Q: The target is the KH type-2 domain of the GTPase Era from Thermosipho melanesiensis: TYEEIPHSVAVIVEEIKERDNGILYIRANIYVDRNSQKGIIIGNKGTMIKKIGQNARQEIEYLVGGKVFLDLHVKVKR

The starting antibody Fv, numbered sequentially along each chain, is: VH: QVQLVQSGAEVKKPGASVKVSCKASGYTFISSFSHWVRQAPGQGLEWMGEIFPMYGTPNYNEKFKSRVTMTRDTSTSTVYMELSSLRSEDTAVYYCARSLIAQPLDLWGQGTTVTVSS VL: DIQMTQSPSSLSASVGDRVTITCRASQGIIDDLAWYQQKPGKAPKLLIYSADALETGVPSRFSGSGSGTDFTFTISSLQPEDIATYYCQQYSELPWTFGQGTKLEIK

The two are predicted to dock like this:
């Protein structure tokens, strides 16, 4: 069963570039607040963040019409 | 430089435990998954489990869950795998490896040979 | 658990030959499939991710294709340094699982 993404999450794209092999590289940070970092976005020992990454890459590939390398990082807001 | 460096080879007797370390450098340890994969002599690769250091609680392959403990030390960027109640069939090379979120194993340690013999 | 079945288990080919290895998943994994090369005494090396994406620094003679359950790995012109065992691996769901491996020899 799919779980919803928490309200305390922010996603910021830091970099977009085309690699030498034609693959679009995207670096994005997912920011969580300190109260939620252990449970919400990472979810069930990291399985939630994996699903987020898998789904996001596929949607971006659909939008751009090409292969994407999605480099996600989870960070804690101050 | 980006690398994973593992502890040295171990020789153990049946029934003992072994703890292998894997030190990460050159990347953001806390936001990448660390994995353990083993390979028995002449055999294929077998995923044992993973840990996301920011979270700290591992996911184990059910095959090993009763005997394996994976931990991490974020201050030293090191992951550990401990396998207890060793049997001769646990003789293998044990690799640590890294994956970025939703990606496969793009960085591997050099491997640690564990030999279990009487 | 998703079982990964590779074919063939071993293969012998000449320098310059086109080599094809297949991998089948027991259930759909979309394109969450990787190919690794392992030389004797060494750790595996990632060659291909997302079924068809070439890892940085990997020669262009290596390629992958497929989606769903059926995947193919190809070396367009076999080189002497390609002697290795090749593994497919799904990373769609836990536990992560590997194919049995394909041992490639040069004749």
């Amino acid at each position: 069963t799919y779980e919803e993404i928490p309200h305390s999450v922010a996603v910021i794209v830091e970099e977009i570039k085309e690699r030498d092999n034609g693959i679009l590289y995207i670096r994005a940070n997912i920011y969580v607040d300190r109260n939620s970092q252990k449970g919400i976005i990472i979810g069930n020992k990291g399985t939630m963040i994996k699903k987020i990454g898998q789904n996001a890459r596929q949607e971006i590939e659909y939008l751009v019409g090409g292969k994407v390398f999605l480099d996600l990082h989870v960070k804690v807001k101050r | 430089q980006v690398q994973l460096v593992q502890s040295g080879a171990e020789v153990k007797k049946p029934g003992a435990s072994v703890k292998v370390s894997c030190k990460a450098s050159g990347y953001t340890f806390i936001s990448s998954f660390s994995h353990w994969v083993r390979q028995a002599p002449g055999q294929g690769l077998e995923w044992m489990g993973e840990i996301f250091p920011m979270y700290g609680t591992p996911n184990y392959n059910e095959k090993f869950k009763s005997r394996v403990t994976m931990t991490r030390d974020t201050s030293t960027s090191t992951v550990y795998m401990e396998l207890s109640s060793l049997r001769s069939e646990d003789t293998a090379v044990y690799y640590c490896a890294r994956s970025l979120i939703a990606q496969p194993l793009d960085l591997w340690g050099q491997g640690t040979t564990v030999t279990v013999s009487s | 658990d998703i079982q990964m079945t590779q074919s063939p288990s071993s293969l012998s080919a000449s320098v310059g030959d086109r080599v094809t290895i297949t991998c089948r998943a027991s259930q759909g994994i979309i394109d969450d499939l990787a190919w690794y090369q392992q030389k004797p005494g060494k750790a595996p090396k990632l060659l291909i991710y997302s079924a068809d994406a070439l890892e940085t620094g990997v020669p262009s003679r290596f390629s992958g294709s497929g989606s769903g359950t059926d995947f193919t790995f190809t070396i367009s012109s076999l080189q002497p340094e390609d002697i290795a065992t090749y593994y497919c691996q799904q990373y769609s769901e836990l536990p992560w699982t590997f194919g049995q491996g394909t041992k490639l020899e040069i004749k």

A: All structures and binding effects here are computed, not measured.

Q: Consider heavy-chain F33P+Y55N with light-chain S92L. F33 in CDR-H1 rests against target G46, I49 and K50, Y55 meets target I42 and K45, and S92 grazes target Q54. Does predicted binding rise, fall or hold?

A: It falls sharply, and no reliable pose emerges. Proline may distort the loop, but no mutation is tested alone.

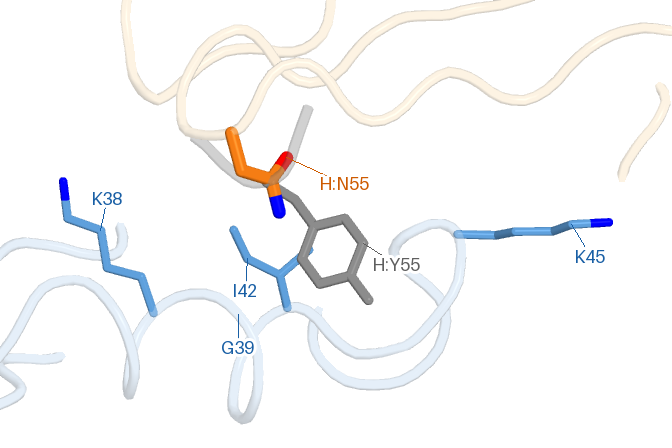
Heavy-chain Y55N near target I42 and K45, with the old side chain gray, the new orange and target residues blue. In every panel, a dashed line is a polar contact in that particular model; the text goes by what most predictions agree on, which may be fewer bonds.

Q: Suppose heavy-chain I101R and light-chain L94F are present. I101 in CDR-H3 contacts target I49 and L72; L94 brushes target T47 and K50. Is this a poorer binder?

A: Yes, predicted far poorer, with no dependable pose. Arginine's charge probably suits that hydrophobic patch badly.

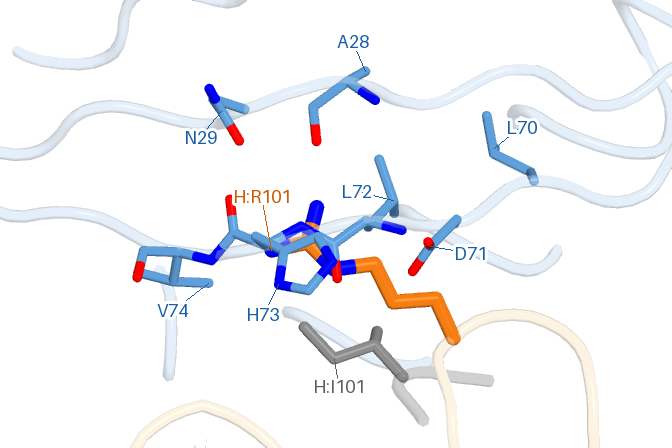
Heavy-chain I101R near target L72, laid onto the earlier design's pose.

Q: In CDR-L2, light-chain S50 makes a backbone hydrogen bond to target K67, while E55 has no steady partner. Would S50H+E55D outcompete the starting design?

A: Plausibly yes, by prediction, and it becomes the working design. H50 lies against helical target R57 and hydrogen-bonds to it, while D55 finds no steady contact. Histidine's longer reach may explain the gain.

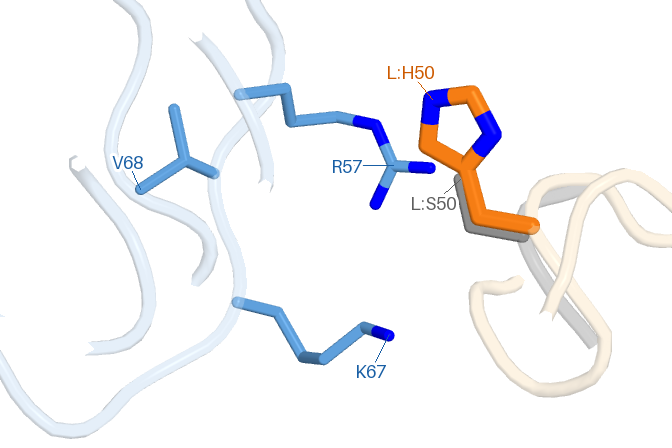
Light-chain S50H near target R57 and K67.

Q: Consider heavy-chain N59E with light-chain A53N. N59 in CDR-H2 hydrogen-bonds to the backbone of target loop residue K45; A53 skims target I23 and K67. What happens to predicted binding?

A: It drops. N53 presses closer to both neighbors, and E59 trades the backbone bond for a salt bridge with K45, perhaps a poor exchange at an exposed lysine.

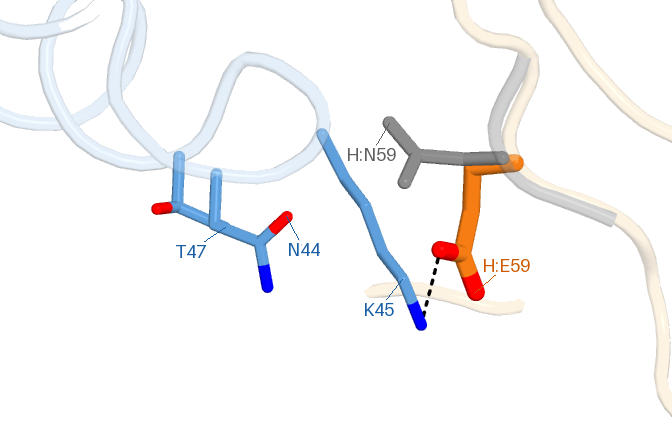
Heavy-chain N59E near target K45.

Q: Suppose we have heavy-chain T57S+Q103E. T57 leans on target K45; Q103 in CDR-H3 contacts target F69 and hydrogen-bonds to the L70 backbone. Does binding weaken?

A: Yes, greatly, in the prediction. S57 hardly reaches K45, while E103 keeps both contacts. Partly burying a charge beside the target's strand could be costly.

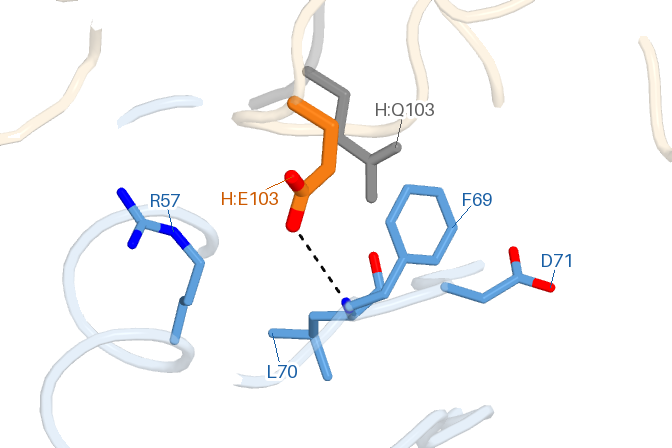
Heavy-chain Q103E near target F69 and L70.

Q: Would heavy-chain F33P+E50D+Q103I beat the working design? F33 and Q103 have the contacts just described, and E50 forms a salt bridge with target K50.

A: No, it is predicted to lose badly, without a credible pose. Proline is again suspect, and the shorter aspartate may not reach K50.

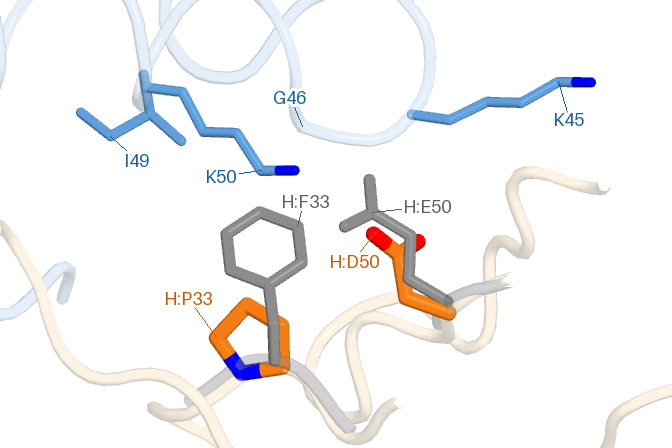
Heavy-chain F33P+E50D near target I49 and K50, laid onto the earlier design's pose.

Q: Consider heavy-chain P58Y with light-chain D32G+Y49Q. P58 grazes target K45, D32 in CDR-L1 bonds with target Q54 and R57, and framework Y49 contacts target F69. Which way does predicted binding move?

A: Down. Y58 and Q49 keep their neighbors, but G32 loses both the hydrogen bond and the salt bridge, a likely cost.

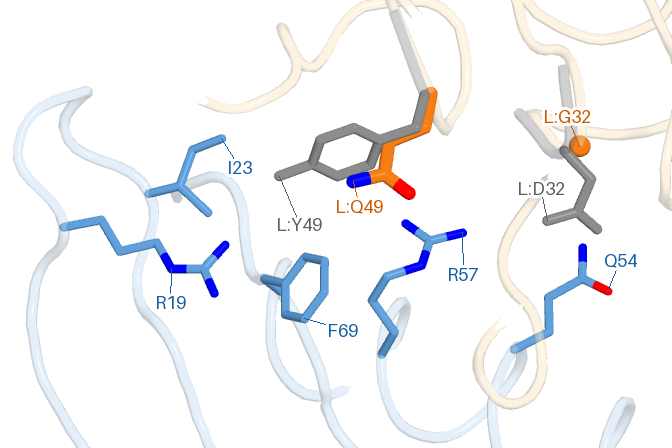
Light-chain D32G+Y49Q near target Q54, R57 and F69.

Q: Suppose heavy-chain S31W+Y55D is present. S31 in CDR-H1 hydrogen-bonds to target H73, and Y55 lies against target I42 and K45. Is the binder poorer?

A: No, it is predicted to be better and becomes the working design. W31 spans target I42, H73 and V74, while D55 only brushes I42. The broad indole ring plausibly covers hydrophobic surface between helix and strand that serine cannot.

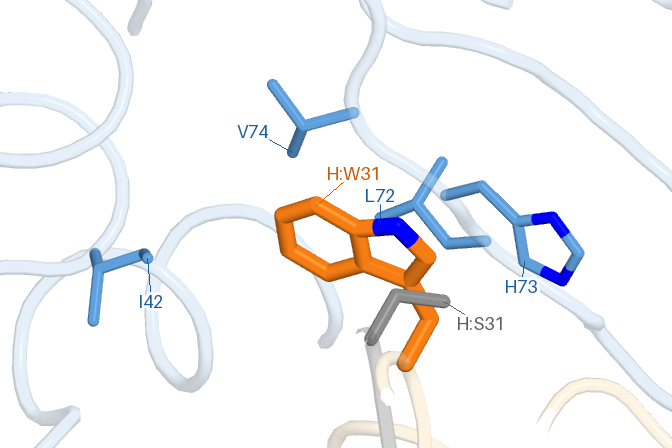
Heavy-chain S31W near target I42, H73 and V74.

Q: Would heavy-chain F33M+D106E outcompete that design? F33 now rests on target K50, and D106 in CDR-H3 on target F69.

A: No, it is expected to trail far behind. E106 keeps F69, but M33 scarcely meets K50, and heavy-chain W31 and I101 lose target I42 and L72 respectively. The phenyl ring may brace the neighboring loops.

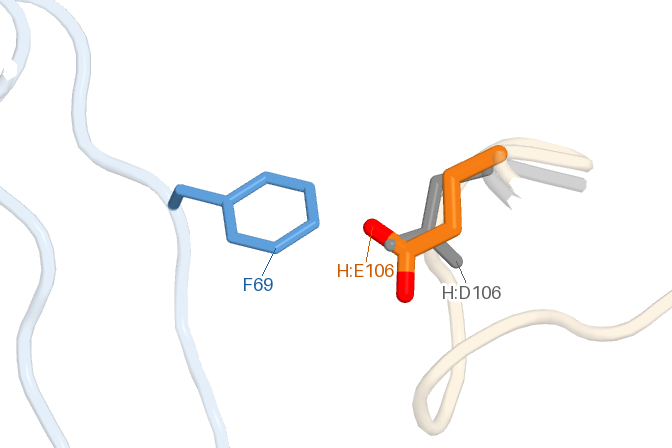
Heavy-chain D106E near target F69.

Q: Consider heavy-chain N59Q+L100F with light-chain L54V. N59 holds the target K45 backbone, L100 in CDR-H3 covers target F69 and D71, and L54 bonds through its backbone to target N21. How does predicted binding respond?

A: It falls steeply. F100 and V54 keep their partners, but Q59 loses the backbone bond, and light-chain bonds to target D20 disappear. Larger side chains may shift the fit.

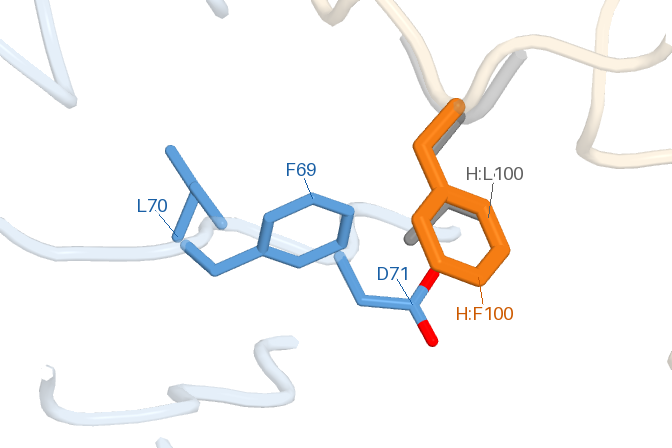
Heavy-chain L100F near target F69 and D71.

Q: Suppose heavy-chain N59R+L100F, at those same contacts, joins light-chain L94D in CDR-L3, where leucine grazes target K50. Does binding suffer?

A: Yes, by prediction. D94 gains a salt bridge with K50, and R59 keeps the backbone bond but brings positive charge near that lysine. Repulsion, or the bulk of F100, may outweigh the gain.

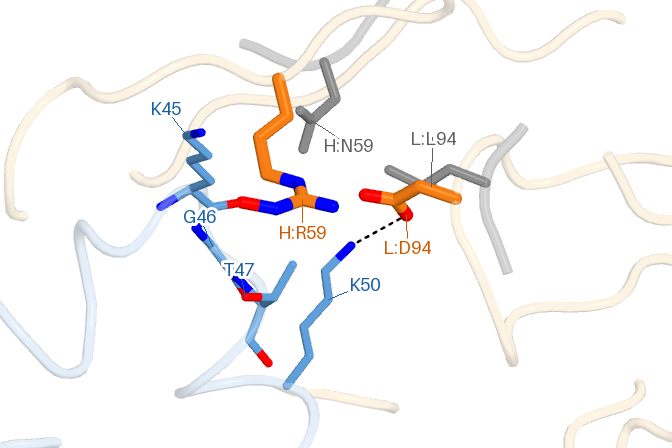
Heavy-chain N59R and light-chain L94D near target K45 and K50.

Q: Would light-chain D31V+T56Y win out? D31 forms salt bridges with target R57 and K67, though it sits near target E61; T56 contacts target R19 and hydrogen-bonds to D20.

A: No, it is predicted to lose. V31 has no steady partner, and Y56 touches both loop-side neighbors without the hydrogen bond. Those polar pairings probably matter more than added bulk.

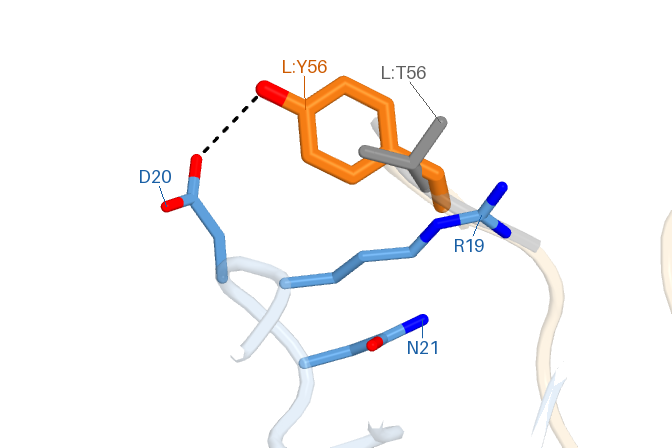
Light-chain T56Y near target R19 and D20.

Q: Consider heavy-chain Q103L with light-chain L54N+L94N. Q103 now only skims target R57, F69 and L70, L54 bonds to target N21, and L94 grazes target K50. Does predicted binding rise or fall?

A: It falls a long way. L103 settles against F69, and both asparagines keep the old contacts. Heavy-chain N59 loses its bond to target K45, but the contacts leave so large a drop unexplained.

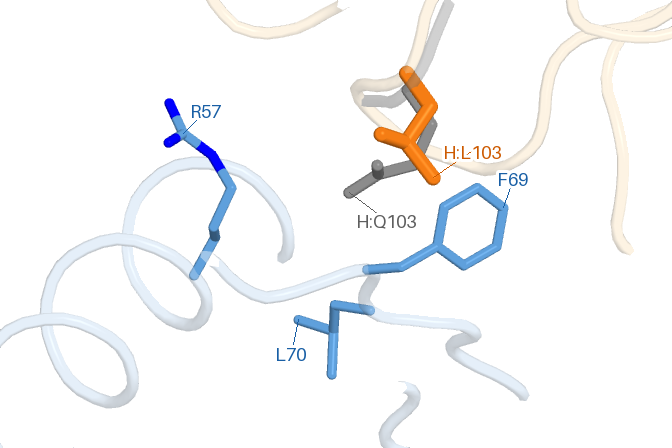
Heavy-chain Q103L near target F69 and L70.

Q: Suppose heavy-chain N59Q+P104L is present. N59 bonds to the target K45 backbone, and P104 brushes target F69. Is this a weaker binder?

A: Yes, predicted much weaker, with no trustworthy pose. Glutamine may be too long for the site, and proline may help shape CDR-H3.

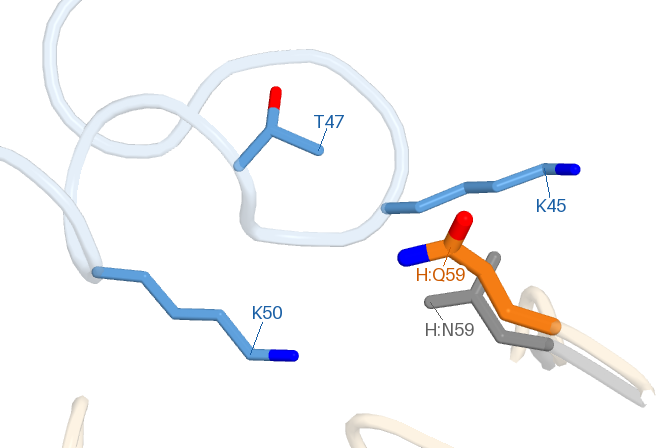
Heavy-chain N59Q near target K45.

Q: Would heavy-chain L100E with light-chain T56I outcompete the working design? L100 covers target F69 and D71; T56 meets target R19 and D20.

A: No, the prediction puts it far behind, with no convincing pose. Glutamate could repel D71, and isoleucine has no hydroxyl to offer D20.

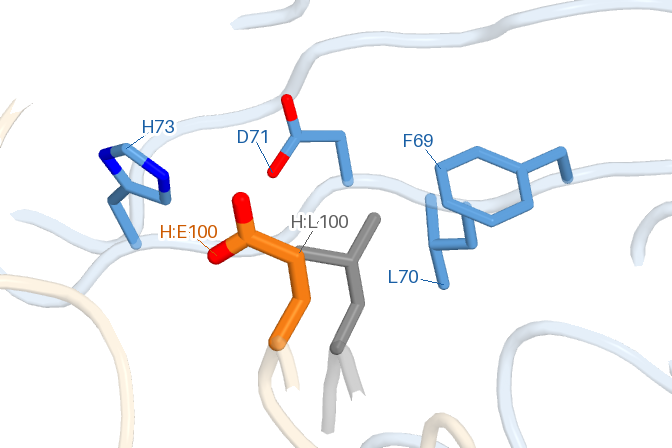
Heavy-chain L100E near target F69 and D71.

Q: Consider heavy-chain L100Y, again facing target F69 and D71, with light-chain L54V beside target N21. Where does predicted binding go?

A: Down. Both keep their partners, but light-chain Y49 and D55 lose bonds they have formed with target R19. As with phenylalanine, a ring may fit less well than leucine, though valine could share the blame.

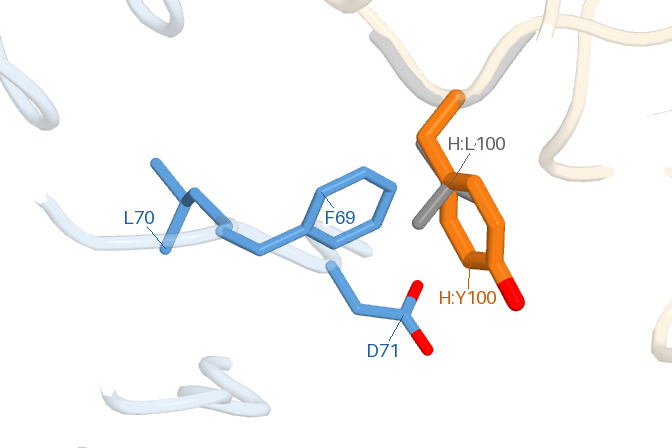
Heavy-chain L100Y near target F69 and D71.

Q: Suppose we have heavy-chain F52L+P58T+A102S. F52 in CDR-H2 contacts target I42, P58 grazes target K45, and A102 in CDR-H3 sits against target G53 and Q54. Is the binder poorer?

A: No, it is predicted to be better and becomes the working design. L52 and T58 keep the same contacts. S102 stays against the helix and adds a hydrogen bond to the target K50 backbone, a plausible but unisolated source of the gain.

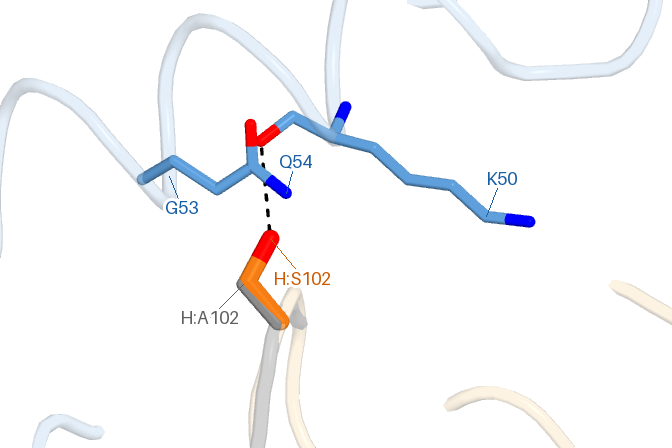
Heavy-chain A102S near target K50, G53 and Q54.

Q: Which design is best overall?

A: That one, with heavy-chain S31W+F52L+Y55D+P58T+A102S and light-chain S50H+E55D. It has a confidently modelled interface and is predicted to bind far better than the start: VH: QVQLVQSGAEVKKPGASVKVSCKASGYTFIWSFSHWVRQAPGQGLEWMGEILPMDGTTNYNEKFKSRVTMTRDTSTSTVYMELSSLRSEDTAVYYCARSLISQPLDLWGQGTTVTVSS VL: DIQMTQSPSSLSASVGDRVTITCRASQGIIDDLAWYQQKPGKAPKLLIYHADALDTGVPSRFSGSGSGTDFTFTISSLQPEDIATYYCQQYSELPWTFGQGTKLEIK

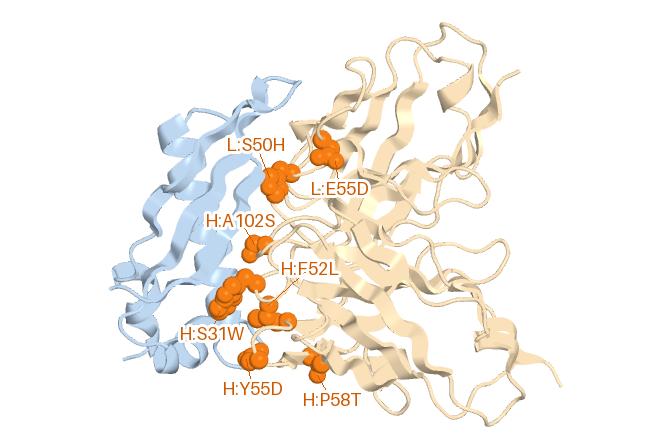
The final complex, with the target pale blue, the binder pale orange and side chains that differ from the start as orange spheres.

Q: What does this target want from a binder?

A: The predictions favor hydrophobic coverage from the heavy chain: W31 over target I42, H73 and V74, F33 on target K50, L100 on target F69, and I101 on target I49 and L72. They also favor compact polar side chains that reach the target's backbone, as heavy-chain N59 does at K45 and S102 at K50.

The target's basic residues suit acidic partners: heavy-chain E50 for K50, and light-chain D31, D32, D52 and D55 across R57, K67 and R19. Light-chain H50 adds contact with target R57, and T56 supplies a hydroxyl for target D20.

Variants fare worse when they replace heavy-chain F33, N59, L100 or Q103, put charge at heavy-chain I101, or strip the CDR-L1 aspartates. A new salt bridge does not guarantee a predicted gain. Since every variant combines mutations, each preference at a single position remains an inference.